# A nanobody interface on a DUF4468 domain-containing protein

The surface that this nanobody covers on its target, a DUF4468 domain-containing protein, is built from strands, loops and a short stretch of helix. The strands present several tyrosines among aliphatic side chains, while the loops mix acidic residues with polar and hydrophobic ones. All structures and effects on binding described here are computed, not measured.

Target sequence: MKTFFSLFFFATLAFAQSENWIPVYSDEDKSAYINVTGLNAYQEGDIFVWIQEEYSNALQMEEIDEKIYKVKSYYMISKELKRYSLLDVIYYDEDSNVVKSYSYEHKYDKPEFKYSSPILKNTDMEKILAKCLEVIGNTKP

Starting nanobody: QVQLVESGGGLVQAGGSLRLSCAASGFTSIILQMAWYRQAPGKEREWVAAILGDGSYTKYADSVKGRFTISRDNAKNTVYLQMNSLKPEDTAVYYCYVFSGRRYWGQGTQVTVSA

The predicted pose of the binder on its target:
Amino acid sequence: MKTFFSLFFFATLAFAQSENWIPVYSDEDKSAYINVTGLNAYQEGDIFVWIQEEYSNALQMEEIDEKIYKVKSYYMISKELKRYSLLDVIYYDEDSNVVKSYSYEHKYDKPEFKYSSPILKNTDMEKILAKCLEVIGNTKP
Amino acid sequence: QVQLVESGGGLVQAGGSLRLSCAASGFTSIILQMAWYRQAPGKEREWVAAILGDGSYTKYADSVKGRFTISRDNAKNTVYLQMNSLKPEDTAVYYCYVFSGRRYWGQGTQVTVSA
């Protein structure tokens, strides 16, 4: 029902104007960054964070004629449950033009559907959560 | 050591059903896309279905819409293809595809639909 919500596209542009990206990790296939602007006001509950991934090899999708070299993704993360859900994604071409975006449904009222994916050991999402916690707890050793 | 292991192929009569599975292991990166492709003898490989993000977005080739359903189990990094109302034209080797920083392909599983 809310998959056509173009307001997320506009919010994405506003968020890009206040970018503060720090690296999380990189390898020969990609580099990953988190935007710390939204983390500065964190108090409690779920962590909401934009992730940017830049690829060495193009993503090519059947619906998108353009080659995709960068993806920004908006995640909701439960640090207590070690789970997450993807909320929004934006695909970019080689010149950083937006070529496609999607907003995903979330069922906040039912805990068993709120977080679609576990954060598994030795994964990029585990590294992303750790970096988010480091930023949030910057005053704690 | 990334692995994609397809299963669930076989011989079935027209009108029957099969469920294919592809278990993706060894991936440490976020899997942005999982898909199924197929290749009939003497033909080029063609896309069948795709599932994006955490599974909320699905897309199908026109030839399979209404008959096939793609789904994924994110805890297991496994993608499924439920194939109903199978036709002889669906006979092919079915390949699992994953995008996670680069493109990965499975070895394929044979589906044969007899008249």

Numbering runs sequentially along each chain and follows no antibody scheme. In the starting model, the binder's CDR1 meets target K30, Y55, D124 and M125. CDR2 lies against target M61, E63, Y102, Y104 and S116, and CDR3 reaches target D29, Y55 and the loop from A58 to Q60. Framework residues add contacts with target E62, S117 and P118.

Each step makes one replacement in the template, meaning the best binder design so far, and is judged against it.

## CDR2 and the strand tyrosines

Step 1 is S56G, for which the model predicts improved binding to the target. The serine in CDR2 rests against target Y104, whereas the glycine only grazes that ring. Less contact does not itself explain a gain, but glycine allows backbone angles that other residues disfavor and may let the loop settle more comfortably. S56G is carried into the template.

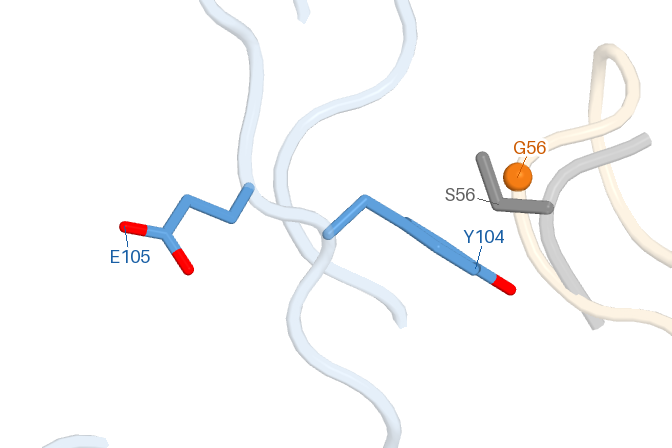
S56G beside target Y104 and E105, with the old side chain in gray, the new residue in orange and target residues in blue. Throughout, dashed lines are the polar contacts of just the one model drawn; the text goes by what most predictions agree on, which may be fewer bonds.

Step 2, Y57F, is predicted to be neutral as far as binding goes. Both rings at this CDR2 position lie against target Y102 and Y104. The aromatic surface seems to supply the contact, with little help from the hydroxyl. The template keeps its tyrosine.

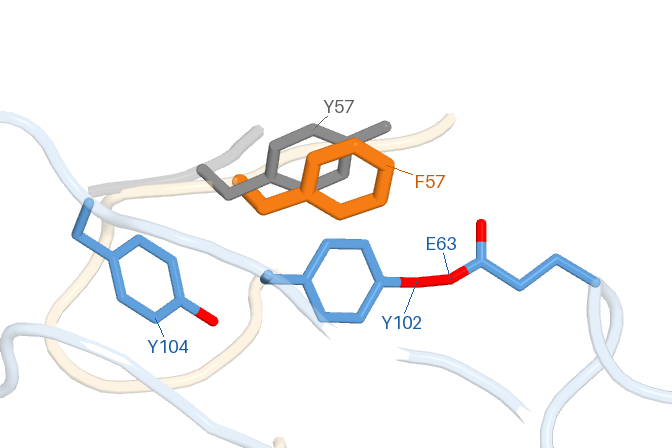
Y57F with target E63, Y102 and Y104.

## CDR1 and CDR3 beside the acidic loops

Step 3 makes Q33E, and the variant's modelled engagement with the target remains about steady. The CDR1 glutamine brushes target M61, while the glutamate sits more firmly against it but brings a negative charge close to target E63. Around target E62, binder Y37 and Y97 gain packing and binder W47 loses it. Binder R103 also gains a hydrogen bond to the backbone of target Q60. The added contacts may be offset by the repulsion and the lost packing, and the replacement is not adopted.

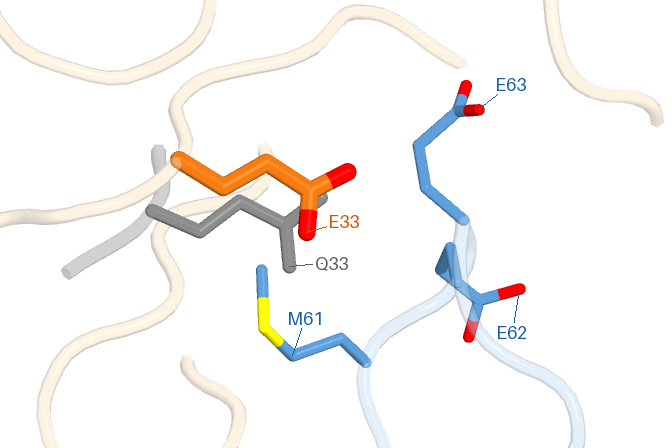
Q33E with target M61, E62 and E63.

For R102G, in step 4, we would expect binding on par with the template's. This CDR3 arginine forms a salt bridge with target D29 in the starting model, but in the current template it only skims that residue. The glycine makes slight contact with target L59, and binder R103 gains packing against target Q60. The long, charged side chain appears dispensable in this setting, though removing it brings no advantage, so it stays.

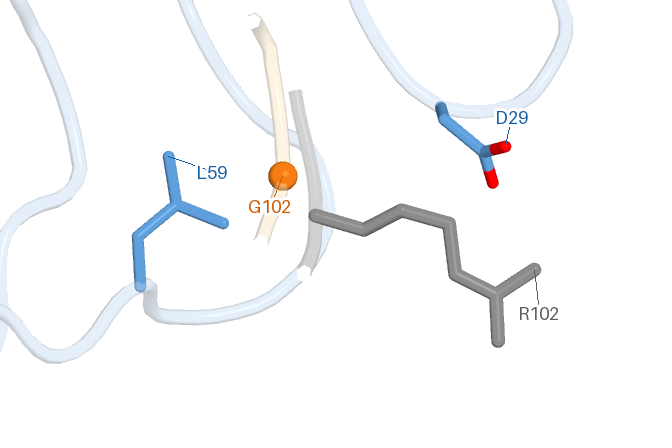
R102G with target D29 and L59.

In step 5, variant Q33T behaves in the model as a severely compromised binder. The glutamine has only a light contact with target M61, yet with threonine the nanobody cannot be placed reliably on the target. Since glutamate is tolerated here, a plausible reading is that the position suits a longer, unbranched side chain, and that branching next to the backbone disturbs CDR1. The template retains Q33.

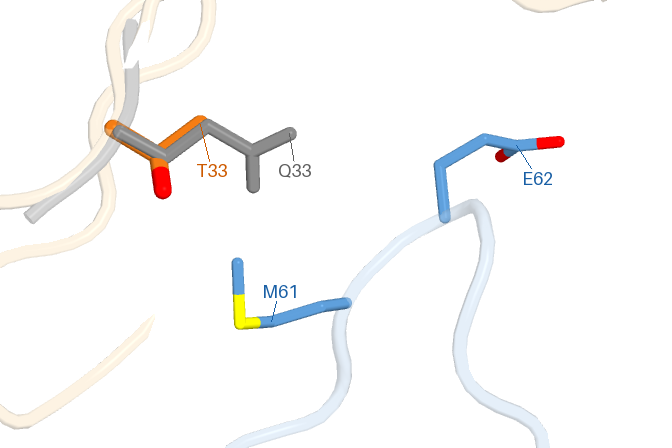
Q33T laid onto the template's pose, with target M61 and E62.

## CDR1 at the helix and CDR2 at the strands

Step 6 introduces T28Y, and the prediction is impaired binding. Binder T28, in CDR1, shares a backbone-to-backbone hydrogen bond with target D124 in the helix. Tyrosine could in principle make the same bond, but the variant's pose is too uncertain to show whether it does. The large ring may be a poor substitute for a compact polar group here. The replacement is dropped.

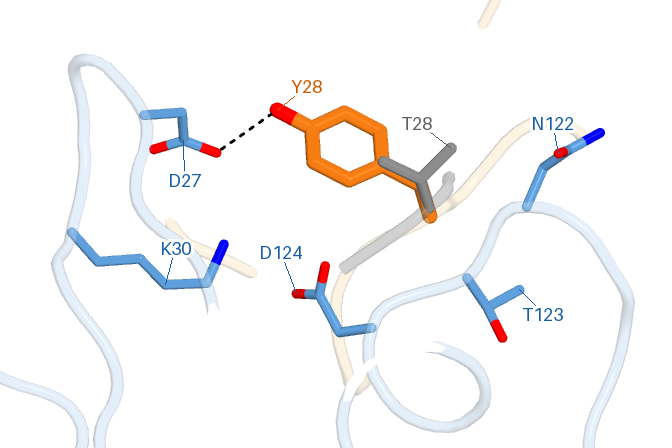
T28Y with target D27, K30, N122, T123 and D124.

Step 7, G53W, is computed to be highly detrimental to binding. The CDR2 glycine lies in glancing contact with target L86 and Y104, and the tryptophan variant has no dependable bound arrangement. There is probably too little room for an indole, or the loop may need glycine's backbone freedom. Sparse contacts around a glycine need not mean a cavity waiting to be filled. The template keeps G53.

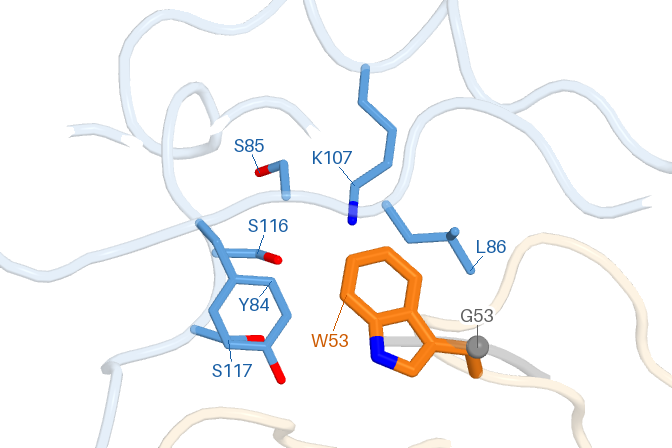
G53W with target Y84, S85, L86, K107, S116 and S117.

With T28A in step 8, predicted engagement with the target fades. Alanine preserves the backbone hydrogen bond to target D124, so the contacts do not account for the loss. Because both a larger and a smaller residue do worse, threonine's branched shape or hydroxyl may help set the local conformation of CDR1. Binder T28 stays.

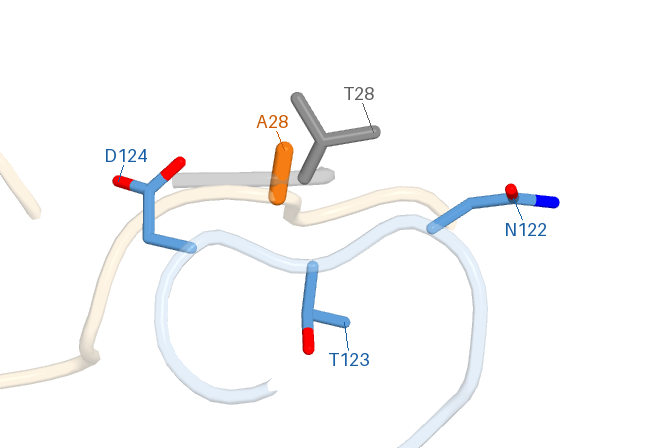
T28A with target N122, T123 and D124.

## CDR1 facing target Y55 and K30

For L32E, in step 9, we would expect binding far weaker than the template's. The CDR1 leucine lightly touches target Y55 and V71, and the glutamate variant yields no trustworthy pose. A carboxylate is costly to remove from water, and these largely nonpolar neighbors probably offer it little compensation. The template is unchanged.

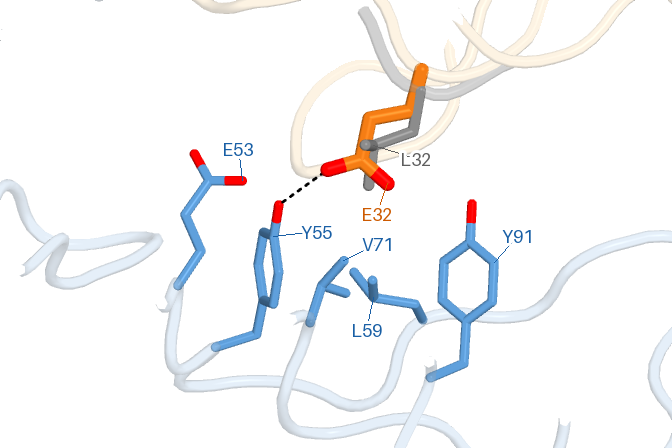
L32E with target E53, Y55, L59, V71 and Y91.

In step 10, variant L32P is modelled as a much poorer binder. No reliable complex emerges to compare with leucine's light contacts at target Y55 and V71. Proline is nonpolar, but it has less reach, restricts the backbone and lacks an amide hydrogen, any of which could upset this part of CDR1. It is not carried forward.

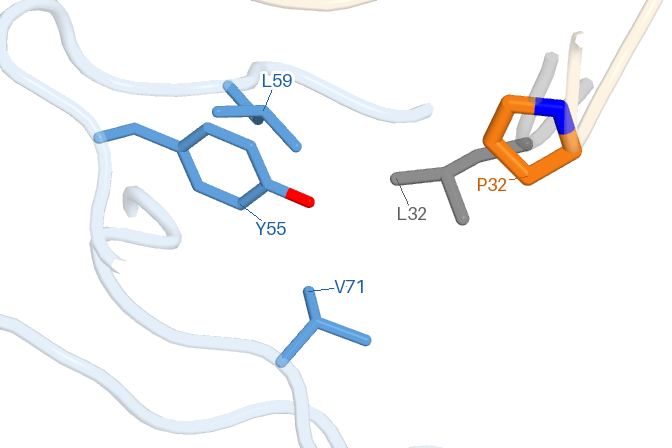
L32P laid onto the template's pose, with target Y55, L59 and V71.

Step 11 is S29Y, for which the model returns greatly impaired binding. In the template, this CDR1 serine hydrogen-bonds to target K30 and D124. With tyrosine, the binder's placement becomes uncertain. Both residues carry a hydroxyl, but tyrosine holds it much farther out on a bulky ring, which probably does not fit between these charged partners. Serine is retained.

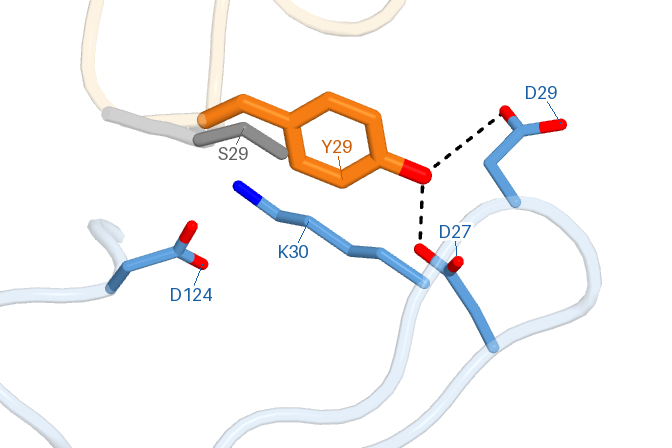
S29Y with target D27, D29, K30 and D124.

As far as predicted binding goes, L32G in step 12 is strongly detrimental. It removes the side chain that reaches target Y55 and V71, and the model no longer settles on a convincing complex. Glycine adds neither charge nor bulk, which suggests that leucine's nonpolar volume, or its restraint on the loop, matters more than its light contacts imply. The template stays as it is.

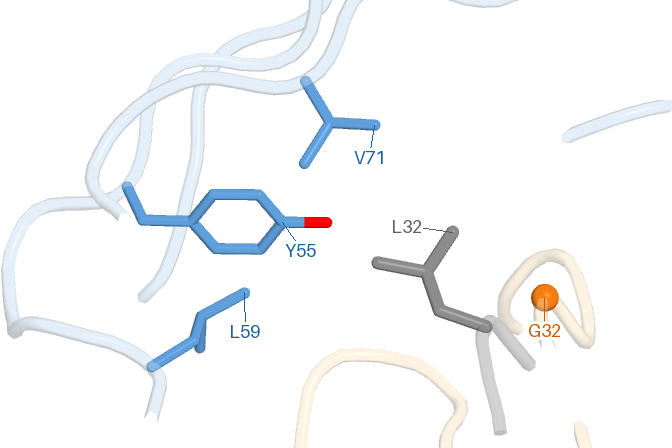
L32G with target Y55, L59 and V71.

Step 13 makes L32I, and computed engagement with the target intensifies. Isoleucine keeps the light contacts with target Y55 and V71 and also brushes target E53, L59 and Y91. In CDR3, binder F99 gains packing against target A58. Taken with the glutamate, proline and glycine results, this suggests a site that favors a sizeable aliphatic side chain, with isoleucine's shape fitting better than leucine's. L32I joins S56G in the template.

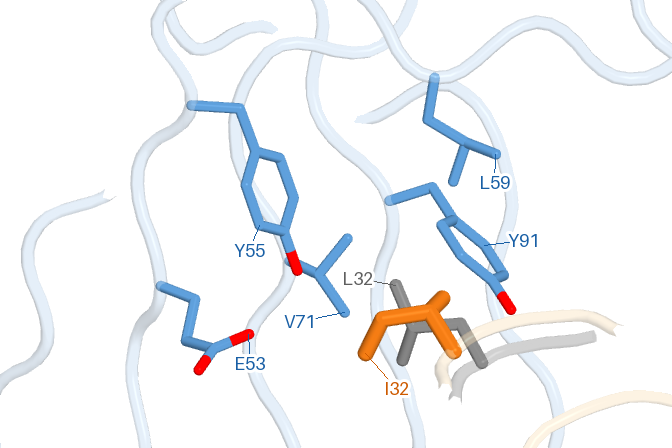
L32I with target E53, Y55, L59, V71 and Y91.

## CDR3 around target Y55 and L59

For F99Y, in step 14, expected binding is much weaker than the template's. The CDR3 phenylalanine nestles against target Y55, A58 and L59, whereas the tyrosine variant cannot be positioned with confidence. The only addition is a hydroxyl, which may crowd the site or be buried without a partner. The same chemical difference is neutral at binder position 57, so its cost seems to depend on the ring's surroundings. Binder F99 is kept.

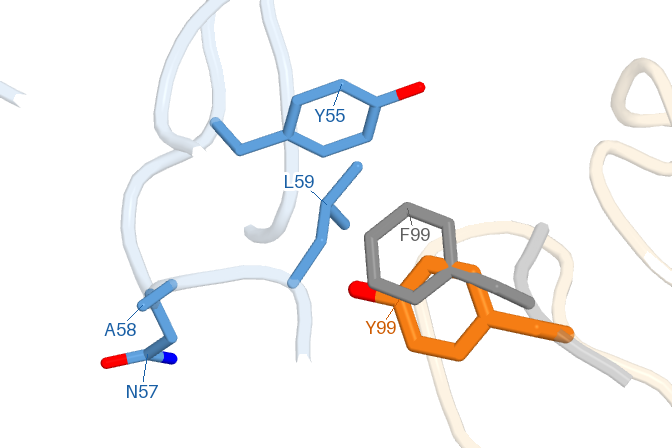
F99Y with target Y55, N57, A58 and L59.

In step 15, variant G101I behaves as a greatly weakened binder in the prediction. The CDR3 glycine sits lightly against target D29, K30, Y55 and N57. Isoleucine presses on target D29, while binder Q33 gains a hydrogen bond to target E63 and binder N74 gains a hydrogen bond and packing with target S116. However, binder F99 loses its packing against target Y55 and A58, and binder S29 loses its hydrogen bond to target D124. The added bulk probably pushes CDR3 out of place, at a cost the new contacts do not repay. The glycine remains.

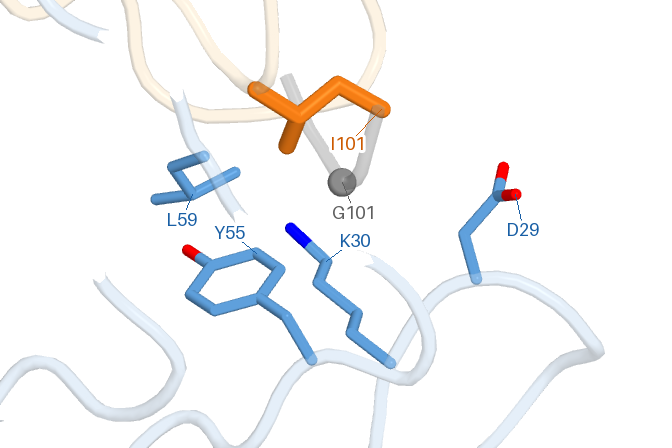
G101I with target D29, K30, Y55 and L59.

Step 16 is S100A, and the model output is improved binding. Neither serine nor alanine at this CDR3 position keeps a consistent contact with the target, and binder S29 loses its hydrogen bond to target D124, so the contacts leave the gain unexplained. Alanine may favor a loop shape that suits the neighboring binder residues F99 and G101. S100A is carried into the template.

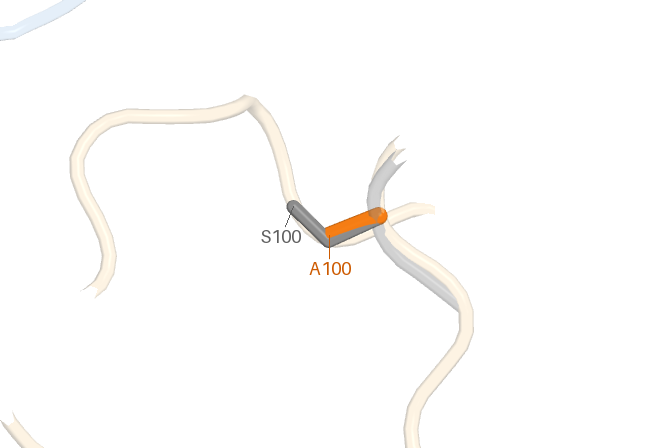
S100A in CDR3, with no target residue near enough to be drawn.

## The interface as a whole

The best design overall is L32I/S56G/S100A, which is predicted to bind far better than the starting nanobody.

Final sequence: QVQLVESGGGLVQAGGSLRLSCAASGFTSIIIQMAWYRQAPGKEREWVAAILGDGGYTKYADSVKGRFTISRDNAKNTVYLQMNSLKPEDTAVYYCYVFAGRRYWGQGTQVTVSA

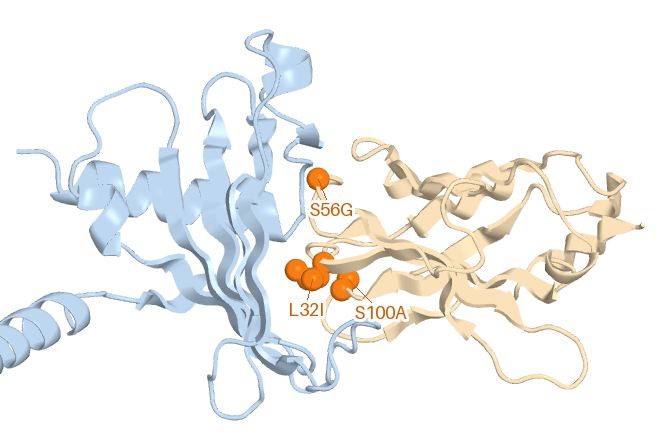
The whole L32I/S56G/S100A complex, with the target in pale blue, the binder in pale orange and the side chains that differ from the start as orange spheres.

The predictions favor closely fitted nonpolar side chains around target Y55 and L59. The binder does best there with isoleucine at 32 and phenylalanine at 99, followed in CDR3 by alanine at 100 and glycine at 101. In CDR1, they favor compact polar residues: threonine at 28, whose backbone bonds to target D124, and serine at 29, which bonds to target K30. The serine's bond to target D124 appears expendable. Binder position 33 accepts glutamine or glutamate.

In CDR2, the models favor glycine at 53 and 56, and accept either tyrosine or phenylalanine at 57 against target Y102 and Y104. In CDR3, R102 again forms a salt bridge with target D29 in the final model, although its earlier removal is neutral.

Other contacts are modelled but untested by replacement. Binder I30 rests on target M125, binder L52 on target M61 and Y102, and binder D54 bonds to target L86 and S116. Binder K59 pairs with target E63, and binder R103 bonds to the backbone of target A58. The framework contributes W47 against target E62, and N74 and A75 along target S116 to P118.

On the binder, the predictions argue against large side chains at 29, 53 and 101, tyrosine or alanine at 28, glutamate, proline or glycine at 32, threonine at 33, and a ring hydroxyl at 99. What they favor is modest reshaping or trimming of loop residues that leaves the hydrophobic packing intact.